# Side-chain substitutions in a minibinder against a YhcH/YjgK/YiaL family protein

The site on this YhcH/YjgK/YiaL family protein from Bacteroidota posed a mixed chemical problem. Its strands and loops set aromatic and aliphatic side chains among charged ones, so a binder had to cover nonpolar surface without leaving buried polar groups unpaired. All structures and outcomes described here were computed, and none came from an assay.

Target sequence: MTILTVGACSDKQTDPEKWSEEELNAWFEKKEWLGGWSVQPDASVNRRTLAVLYHKNPRHWEQAFHFLKSADLKNLPLGKQELEGEHLFVSVAEYYGKQKPDALYESHKKYIDIQYVAEGEEIIGLATLDKVTVKEPYNEEKDIAFYDFEGGEYLKATPDNFFLFFPEDVHRPSITKGDSVLVKKIVVKILIE

Starting sequence of the 63-residue minibinder: MKQRIIMPNGPSGLSPDVQDEIADKVRALLSKPGTTTVKVEDYTFEVKVEKTKDEVVGFIKKL

The two are predicted to dock like this:
Amino acid sequence: MTILTVGACSDKQTDPEKWSEEELNAWFEKKEWLGGWSVQPDASVNRRTLAVLYHKNPRHWEQAFHFLKSADLKNLPLGKQELEGEHLFVSVAEYYGKQKPDALYESHKKYIDIQYVAEGEEIIGLATLDKVTVKEPYNEEKDIAFYDFEGGEYLKATPDNFFLFFPEDVHRPSITKGDSVLVKKIVVKILIE
Amino acid sequence: MKQRIIMPNGPSGLSPDVQDEIADKVRALLSKPGTTTVKVEDYTFEVKVEKTKDEVVGFIKKL
Repeated sequence: MTILTVGACSDKQTDPEKWSEEELNAWFEKKEWLGGWSVQPDASVNRRTLAVLYHKNPRHWEQAFHFLKSADLKNLPLGKQELEGEHLFVSVAEYYGKQKPDALYESHKKYIDIQYVAEGEEIIGLATLDKVTVKEPYNEEKDIAFYDFEGGEYLKATPDNFFLFFPEDVHRPSITKGDSVLVKKIVVKILIE
Repeated sequence: MKQRIIMPNGPSGLSPDVQDEIADKVRALLSKPGTTTVKVEDYTFEVKVEKTKDEVVGFIKKL
């Protein structure tokens, strides 16, 4: 059955929810989705969520990674710049890190974060929604909620790695250990459609 | 003259639009060293501008 065979092949190839772990990991490790950017994804990246959202609209993901590969990231102007209106924009900040007790867990619902520390370093706490207690409920205008949690996995962000935070990823960014380090961070925001 | 804008206690919790608006307002203040207060939406920021031979820096502290 030619139509059924084509349909079944298209459904599996374009529906990463149905991929085996081997298929998912092969796609992820091939890194065609990264568009040739030399910075490697942190091990914390949720591969299946990435694969699902990438295949829903690869254009904005391709634009995001093309920007990250081609721009002079250390010299970007501070503030916001739109790459594709509200669908895709970049936020650049320069700051000193916070001690862990002063850093908050947060999450977003409308946008995915690609977070890259272009200069300096920071520690980012990571947890899941089922582990945390809501401190400030979701604010739709600002696309943010805040949480209380003492645990989590603490990950080092440097110029050698980047992070993807999806809505289920509760993250506690901008933590410093010891002396203050000046950090320049680039956050690419991709609208979830 | 190199210009820098630094948020000493970080941008965490601020939306990208608020961060962009405060950055724009601070750029207008970089010509004159000193300390001033800037409001963006319901936030208040202390902006401290320091100038050296080679650069001017605006420090943005959320109050």

In the starting model, the binder's first strand paired with the target backbone at E94, the following loop crossed target A93 and Y95, and the first helix lay along target L78, K80 and F89. Every substitution was made in the binder, and each step was compared with the current lead, the best design up to that point.

## Step 1: Y43K

Binder Y43, in the third strand, grazed target K142. The predicted outcome of Y43K for engagement of the target was essentially no change, and the starting design remained the current lead. The lysine brought a like charge near K142, perhaps tolerated because both flexible side chains could turn toward solvent.

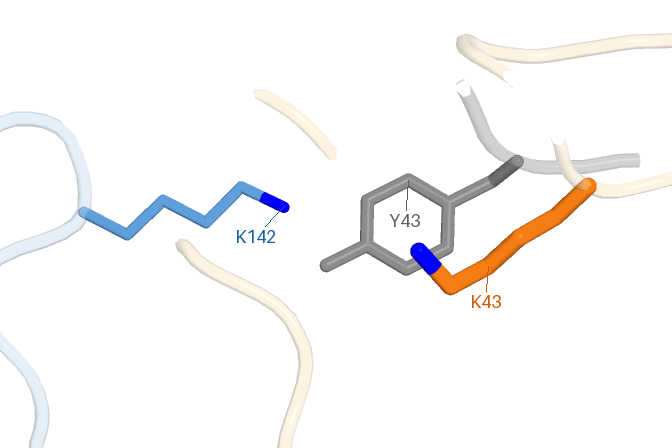
Y43K beside target K142, with the old side chain in gray, the new one in orange and target residues in blue. Each close-up shows one of several predicted models, with close polar atoms joined by dashes; the text counts only contacts that most of the models share.

## Step 2: Q19L

Binder Q19, in the first helix, made only glancing contact with target S91 and A93. In the model, Q19L rendered the binder stickier toward the target, and it was carried forward. The leucine rested against target L78 and G79, while binder A23 reached L78 and binder P8 gained a backbone hydrogen bond with target Y96. A nonpolar side chain probably suited this patch better than an amide.

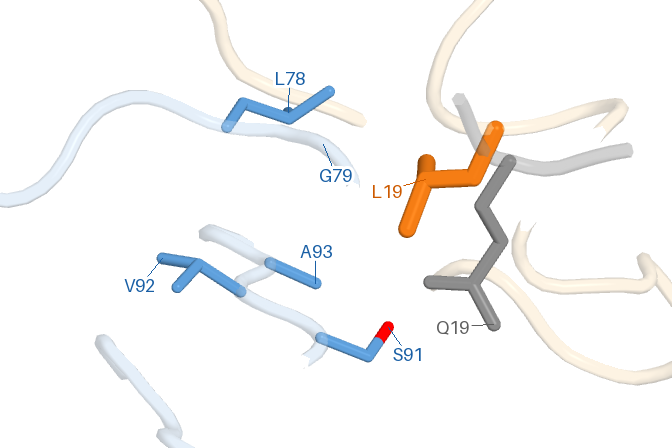
Q19L with target L78, G79, S91, V92 and A93.

## Step 3: P8L

Binder P8, just beyond the first strand, lay against target Y96 and shared a backbone hydrogen bond with it. For this binder, P8L was predicted to help binding greatly, and it joined the current lead. Leucine still touched Y96, but the backbone bond now came from binder M7, and binder I6 and M7 both met target Y95. Removing the proline ring may have freed the strand to pair more closely, even though binder L19 lost its contacts with target L78 and G79.

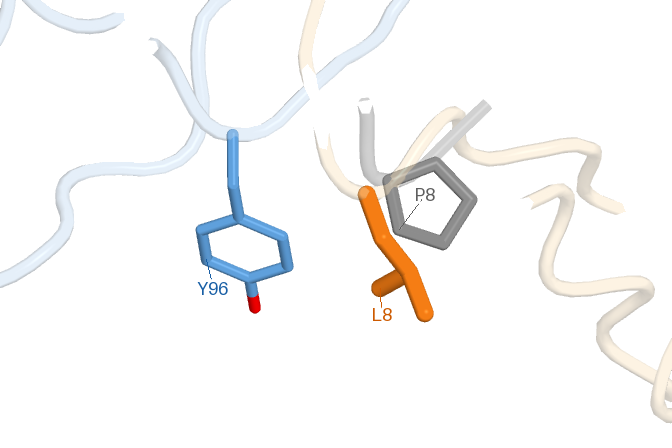
P8L with target Y96.

## Step 4: E41D

Binder loop residue E41 formed a salt bridge with target K142. Shortening it to aspartate left predicted engagement about the same, and the substitution was set aside. The bridge persisted, suggesting that either acid could reach the lysine, although binder Y43 lost a hydrogen bond to K142.

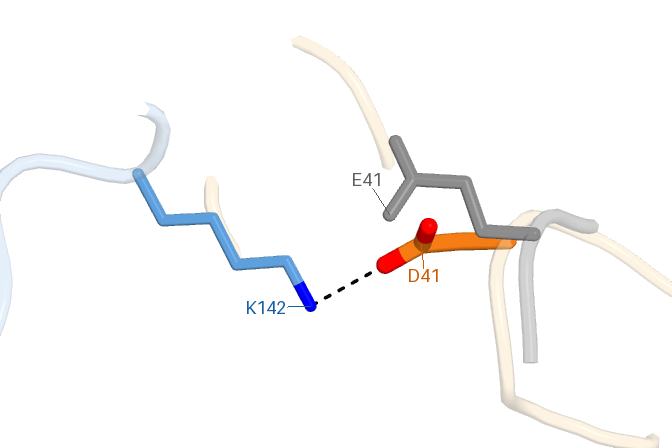
E41D with target K142.

## Step 5: I5Y/S15D

Binder I5, in the first strand, contacted target L78, and loop residue S15 lay against target K142. Together, I5Y/S15D made the modelled binder far less sticky, and the pair was discarded. Both new residues kept those contacts, but binder P11, G13 and D20 lost interactions with target A93, E106 and G79, respectively. Added bulk or charge may have displaced the loop and helix, but the two effects could not be separated.

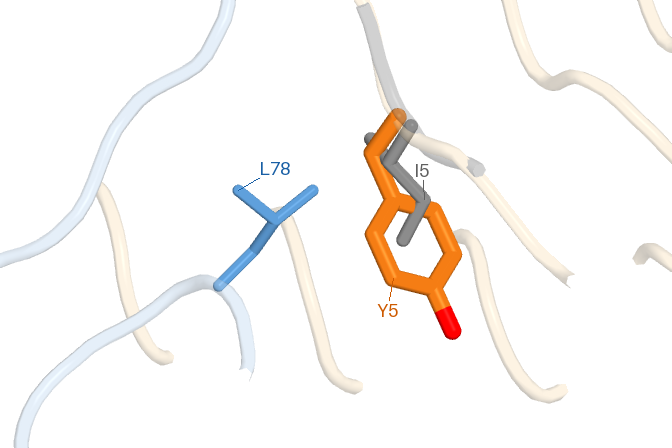
I5Y with target L78.

## Step 6: I5V/D20L

Binder I5 touched target L78, while helix residue D20 covered target G79 and K80 and hydrogen-bonded to the K80 backbone. I5V/D20L was predicted to hinder binding and was not kept. Valine still reached L78 and leucine still touched K80, but the hydrogen bond disappeared, as did the contacts of binder G13 with target E106 and of binder S15 and E41 with target K142. Loss of the polar anchor at position 20 was a plausible cause, though the smaller valine may have contributed.

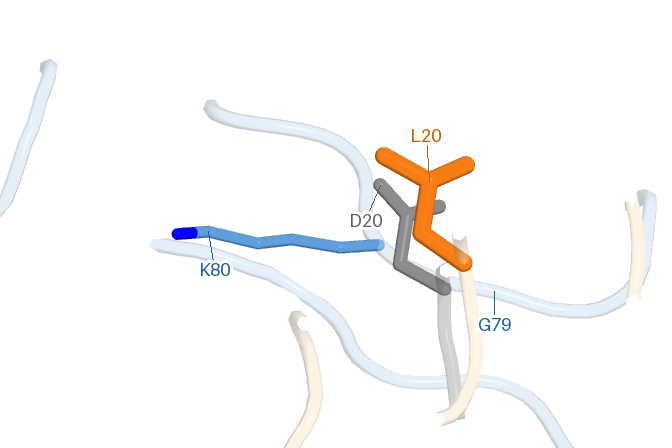
D20L with target G79 and K80.

## Step 7: E46L

Binder E46, in the third strand, had no persistent contact with the target. The computed outcome of E46L was no appreciable change, so the current lead stood. Leucine likewise found no partner, consistent with a position outside the interface.

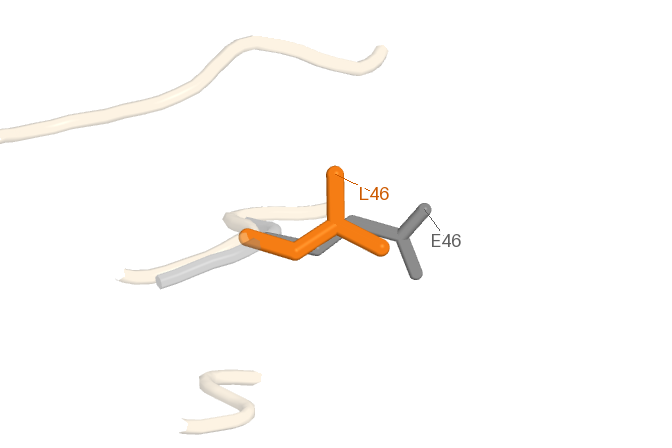
E46L, with no target residue close enough to be drawn.

## Step 8: R4N

Binder R4, in the first strand, formed a salt bridge with target E94. R4N left the binder far less sticky in the prediction and was rejected. The variant could not be placed reliably on the target. Asparagine lacks both the charge and the reach of arginine, so the bridge had probably helped hold the strand in place.

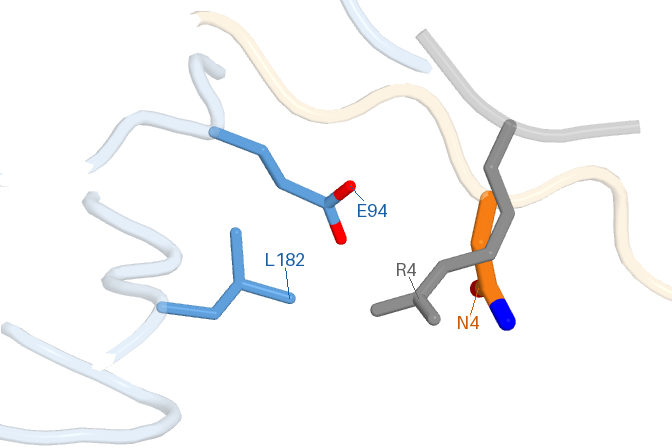
R4N with target E94 and L182.

## Step 9: R4L/M7P

Alongside the R4 bridge to target E94, binder M7 made backbone hydrogen bonds with target E94 and Y96 and lay against Y95. R4L/M7P was predicted to hinder binding severely and was dropped. Again, no dependable binding arrangement emerged. Leucine cannot form the bridge, and proline lacks the amide hydrogen used in strand pairing. Because replacing R4 alone had already been so damaging, the cost of proline remained unknown.

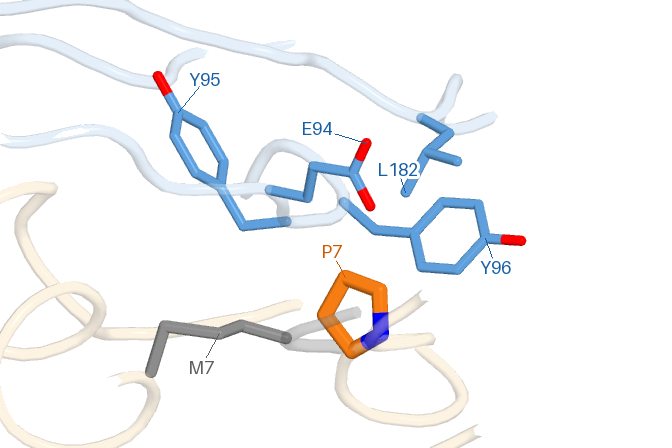
M7P with target E94, Y95, Y96 and L182.

## Step 10: A23I/E41D

Binder A23, in the first helix, now only brushed target L78, and E41 bridged to target K142. The predicted outcome of A23I/E41D was an improvement, and both entered the current lead. Isoleucine packed against L78 and aspartate kept the bridge, while binder I5, I6 and P16 lost contacts with target L78, E94 and S91, respectively. Since E41D alone had been neutral in the same background, the gain probably came from the larger nonpolar side chain at position 23.

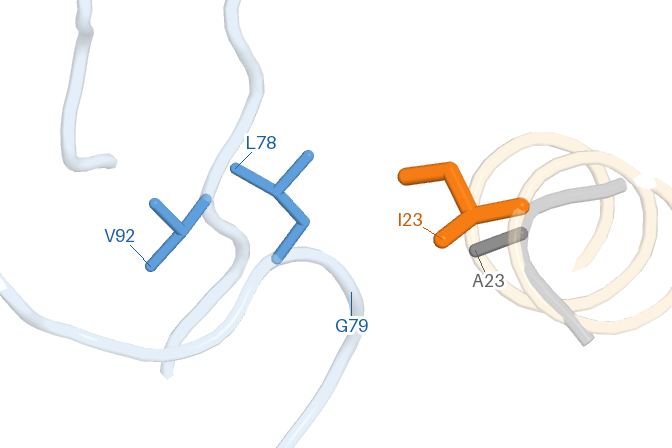
A23I with target L78, G79 and V92.

## Step 11: L8I

Binder L8 by now only skimmed target Y96 and G97. L8I rendered the modelled binder no more or less sticky, and leucine was retained. Isoleucine also touched Y96 lightly, while binder N9 gained contact with target K98 and binder M7 lost contact with target Y95. The precise side-chain shape seemed to matter little here.

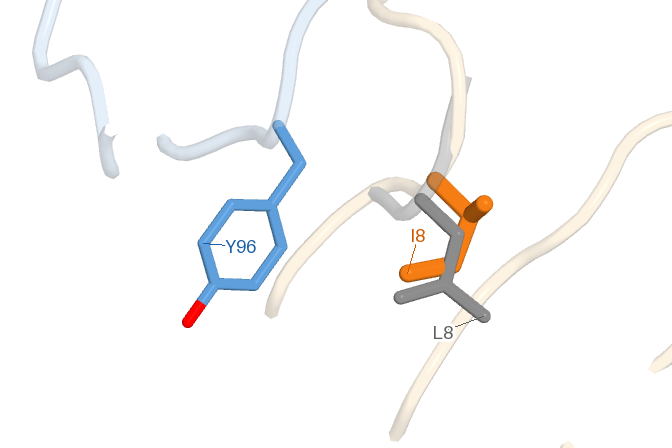
L8I with target Y96.

## Step 12: N9Y

Binder loop residue N9 lay at the fringe of target Y96, G97 and K98. N9Y was predicted to be binding-neutral and was not adopted. Tyrosine rested on K98 and made a backbone hydrogen bond with Y96. The contacts did not explain why these additions brought no benefit.

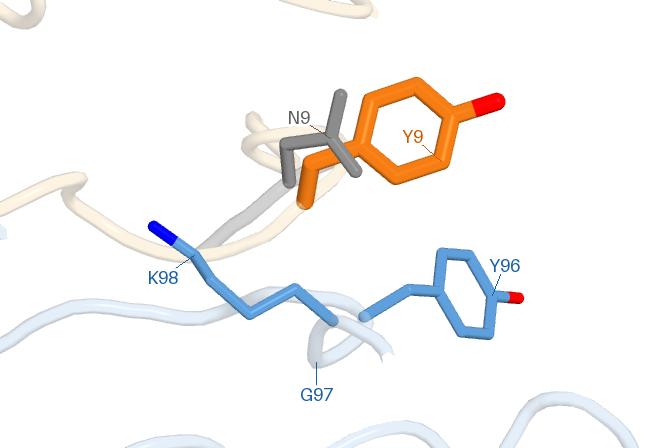
N9Y with target Y96, G97 and K98.

## Step 13: L8V/D42H

Binder L8 lightly touched target Y96 and G97, and loop residue D42 formed a salt bridge with target K142. L8V/D42H produced little change in predicted engagement, and the current lead stayed. Valine grazed Y96, and histidine gave up the bridge. Binder G10 and P11 lost contacts with target A93, Y95 and Y96, while binder N9, G10 and S12 gained others with target K98 and L104. These exchanges may have balanced, with binder D41 still available to K142.

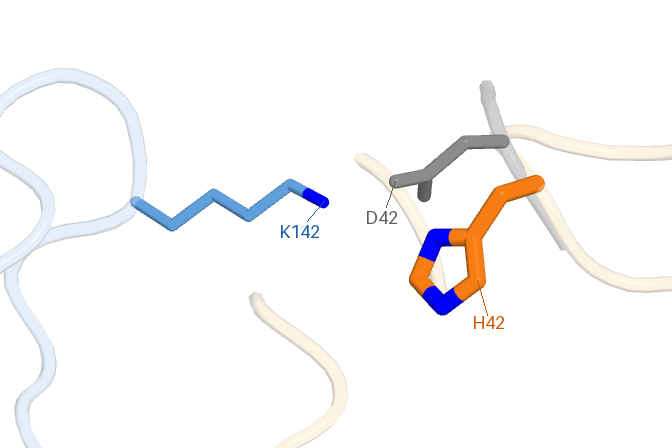
D42H with target K142.

## Step 14: N9K/Y43F

Binder N9 bordered target Y96, G97 and K98, and binder Y43 was marginally in contact with target K142. N9K/Y43F made the binder far less sticky in the model and was discarded. Neither new residue held a contact, and the binder shifted, losing the interactions of its I6, G10 and P11 with target Y95, Y96 and A93, respectively. Repulsion between the new lysine and target K98 was one possibility, but neither substitution was tested alone.

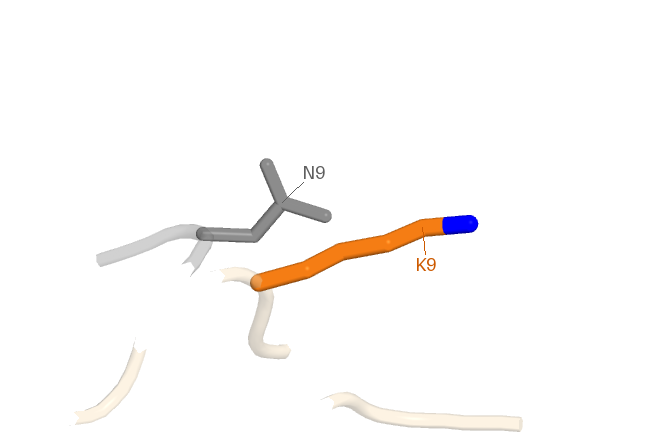
N9K, with the old binder laid onto the new pose and no target residue close enough to be drawn.

## Step 15: I6F/P16V

Binder I6, in the first strand, nestled against target Y95, Y96 and L182, and helix residue P16 lay on target F89. I6F/P16V was predicted to hinder binding and was not kept. Phenylalanine exchanged Y95 for target E94, and valine added target S91 and K189. Binder S12 rearranged its contacts, while binder P11 and G13 lost target A93 and E106, respectively. Either substitution could have unsettled the loop between them.

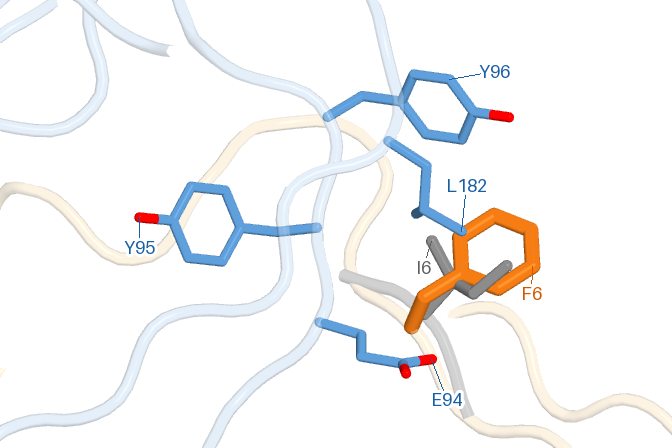
I6F with target E94, Y95, Y96 and L182.

## Step 16: D20N

Binder D20 lay on target G79 and K80, hydrogen-bonding to the K80 backbone. The predicted outcome of D20N was effectively no change, and aspartate was retained. Asparagine preserved all these contacts, which suggested that hydrogen bonding mattered more here than charge.

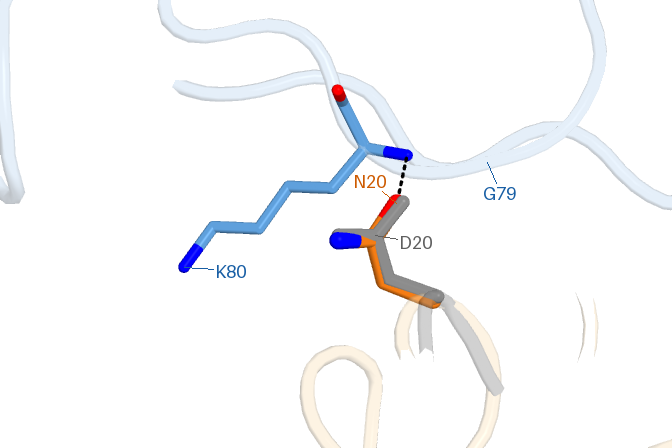
D20N with target G79 and K80.

## The final design

The best design came from step 10 and carried P8L/Q19L/A23I/E41D. Its interface was modelled with confidence, and it was predicted to bind far better than the starting design.

Final sequence: MKQRIIMLNGPSGLSPDVLDEIIDKVRALLSKPGTTTVKVDDYTFEVKVEKTKDEVVGFIKKL

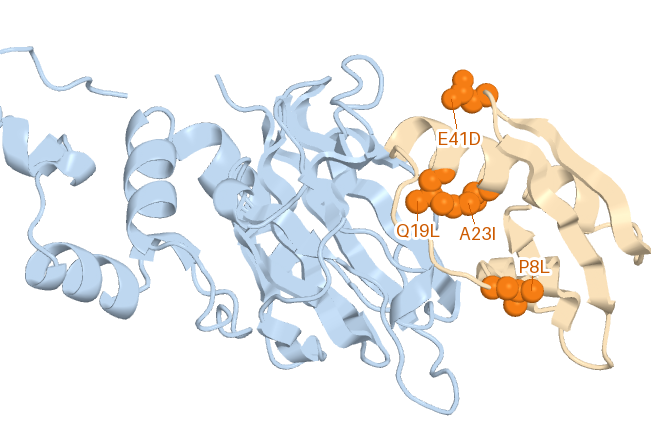
The final complex, with the target in pale blue, the binder in pale orange and side chains that differ from the start as orange spheres.

## What the predictions favored

The predictions favored a binder strand paired with the backbone of target E94 and Y96, with arginine at binder position 4 bridging to E94 and nonpolar I6 and M7 against target Y95. At binder position 8, leucine was much better than proline, and other branched aliphatic residues were tolerated. The binder helix was best served by leucine at 19, isoleucine at 23 against target L78, and aspartate or asparagine at 20 bonding to the target K80 backbone. Either acid at binder position 41 suited target K142.

The clearest change to avoid was removal of binder R4. Proline at 7, lysine at 9, leucine at 20 and aromatic residues at 5 or 6 were also suspect, although each appeared only in a pair. Several weaker variants loosened the hold of binder P11 on target A93 or of binder G13 on target E106, so the models favored preserving the fit of that loop over simply adding contacts.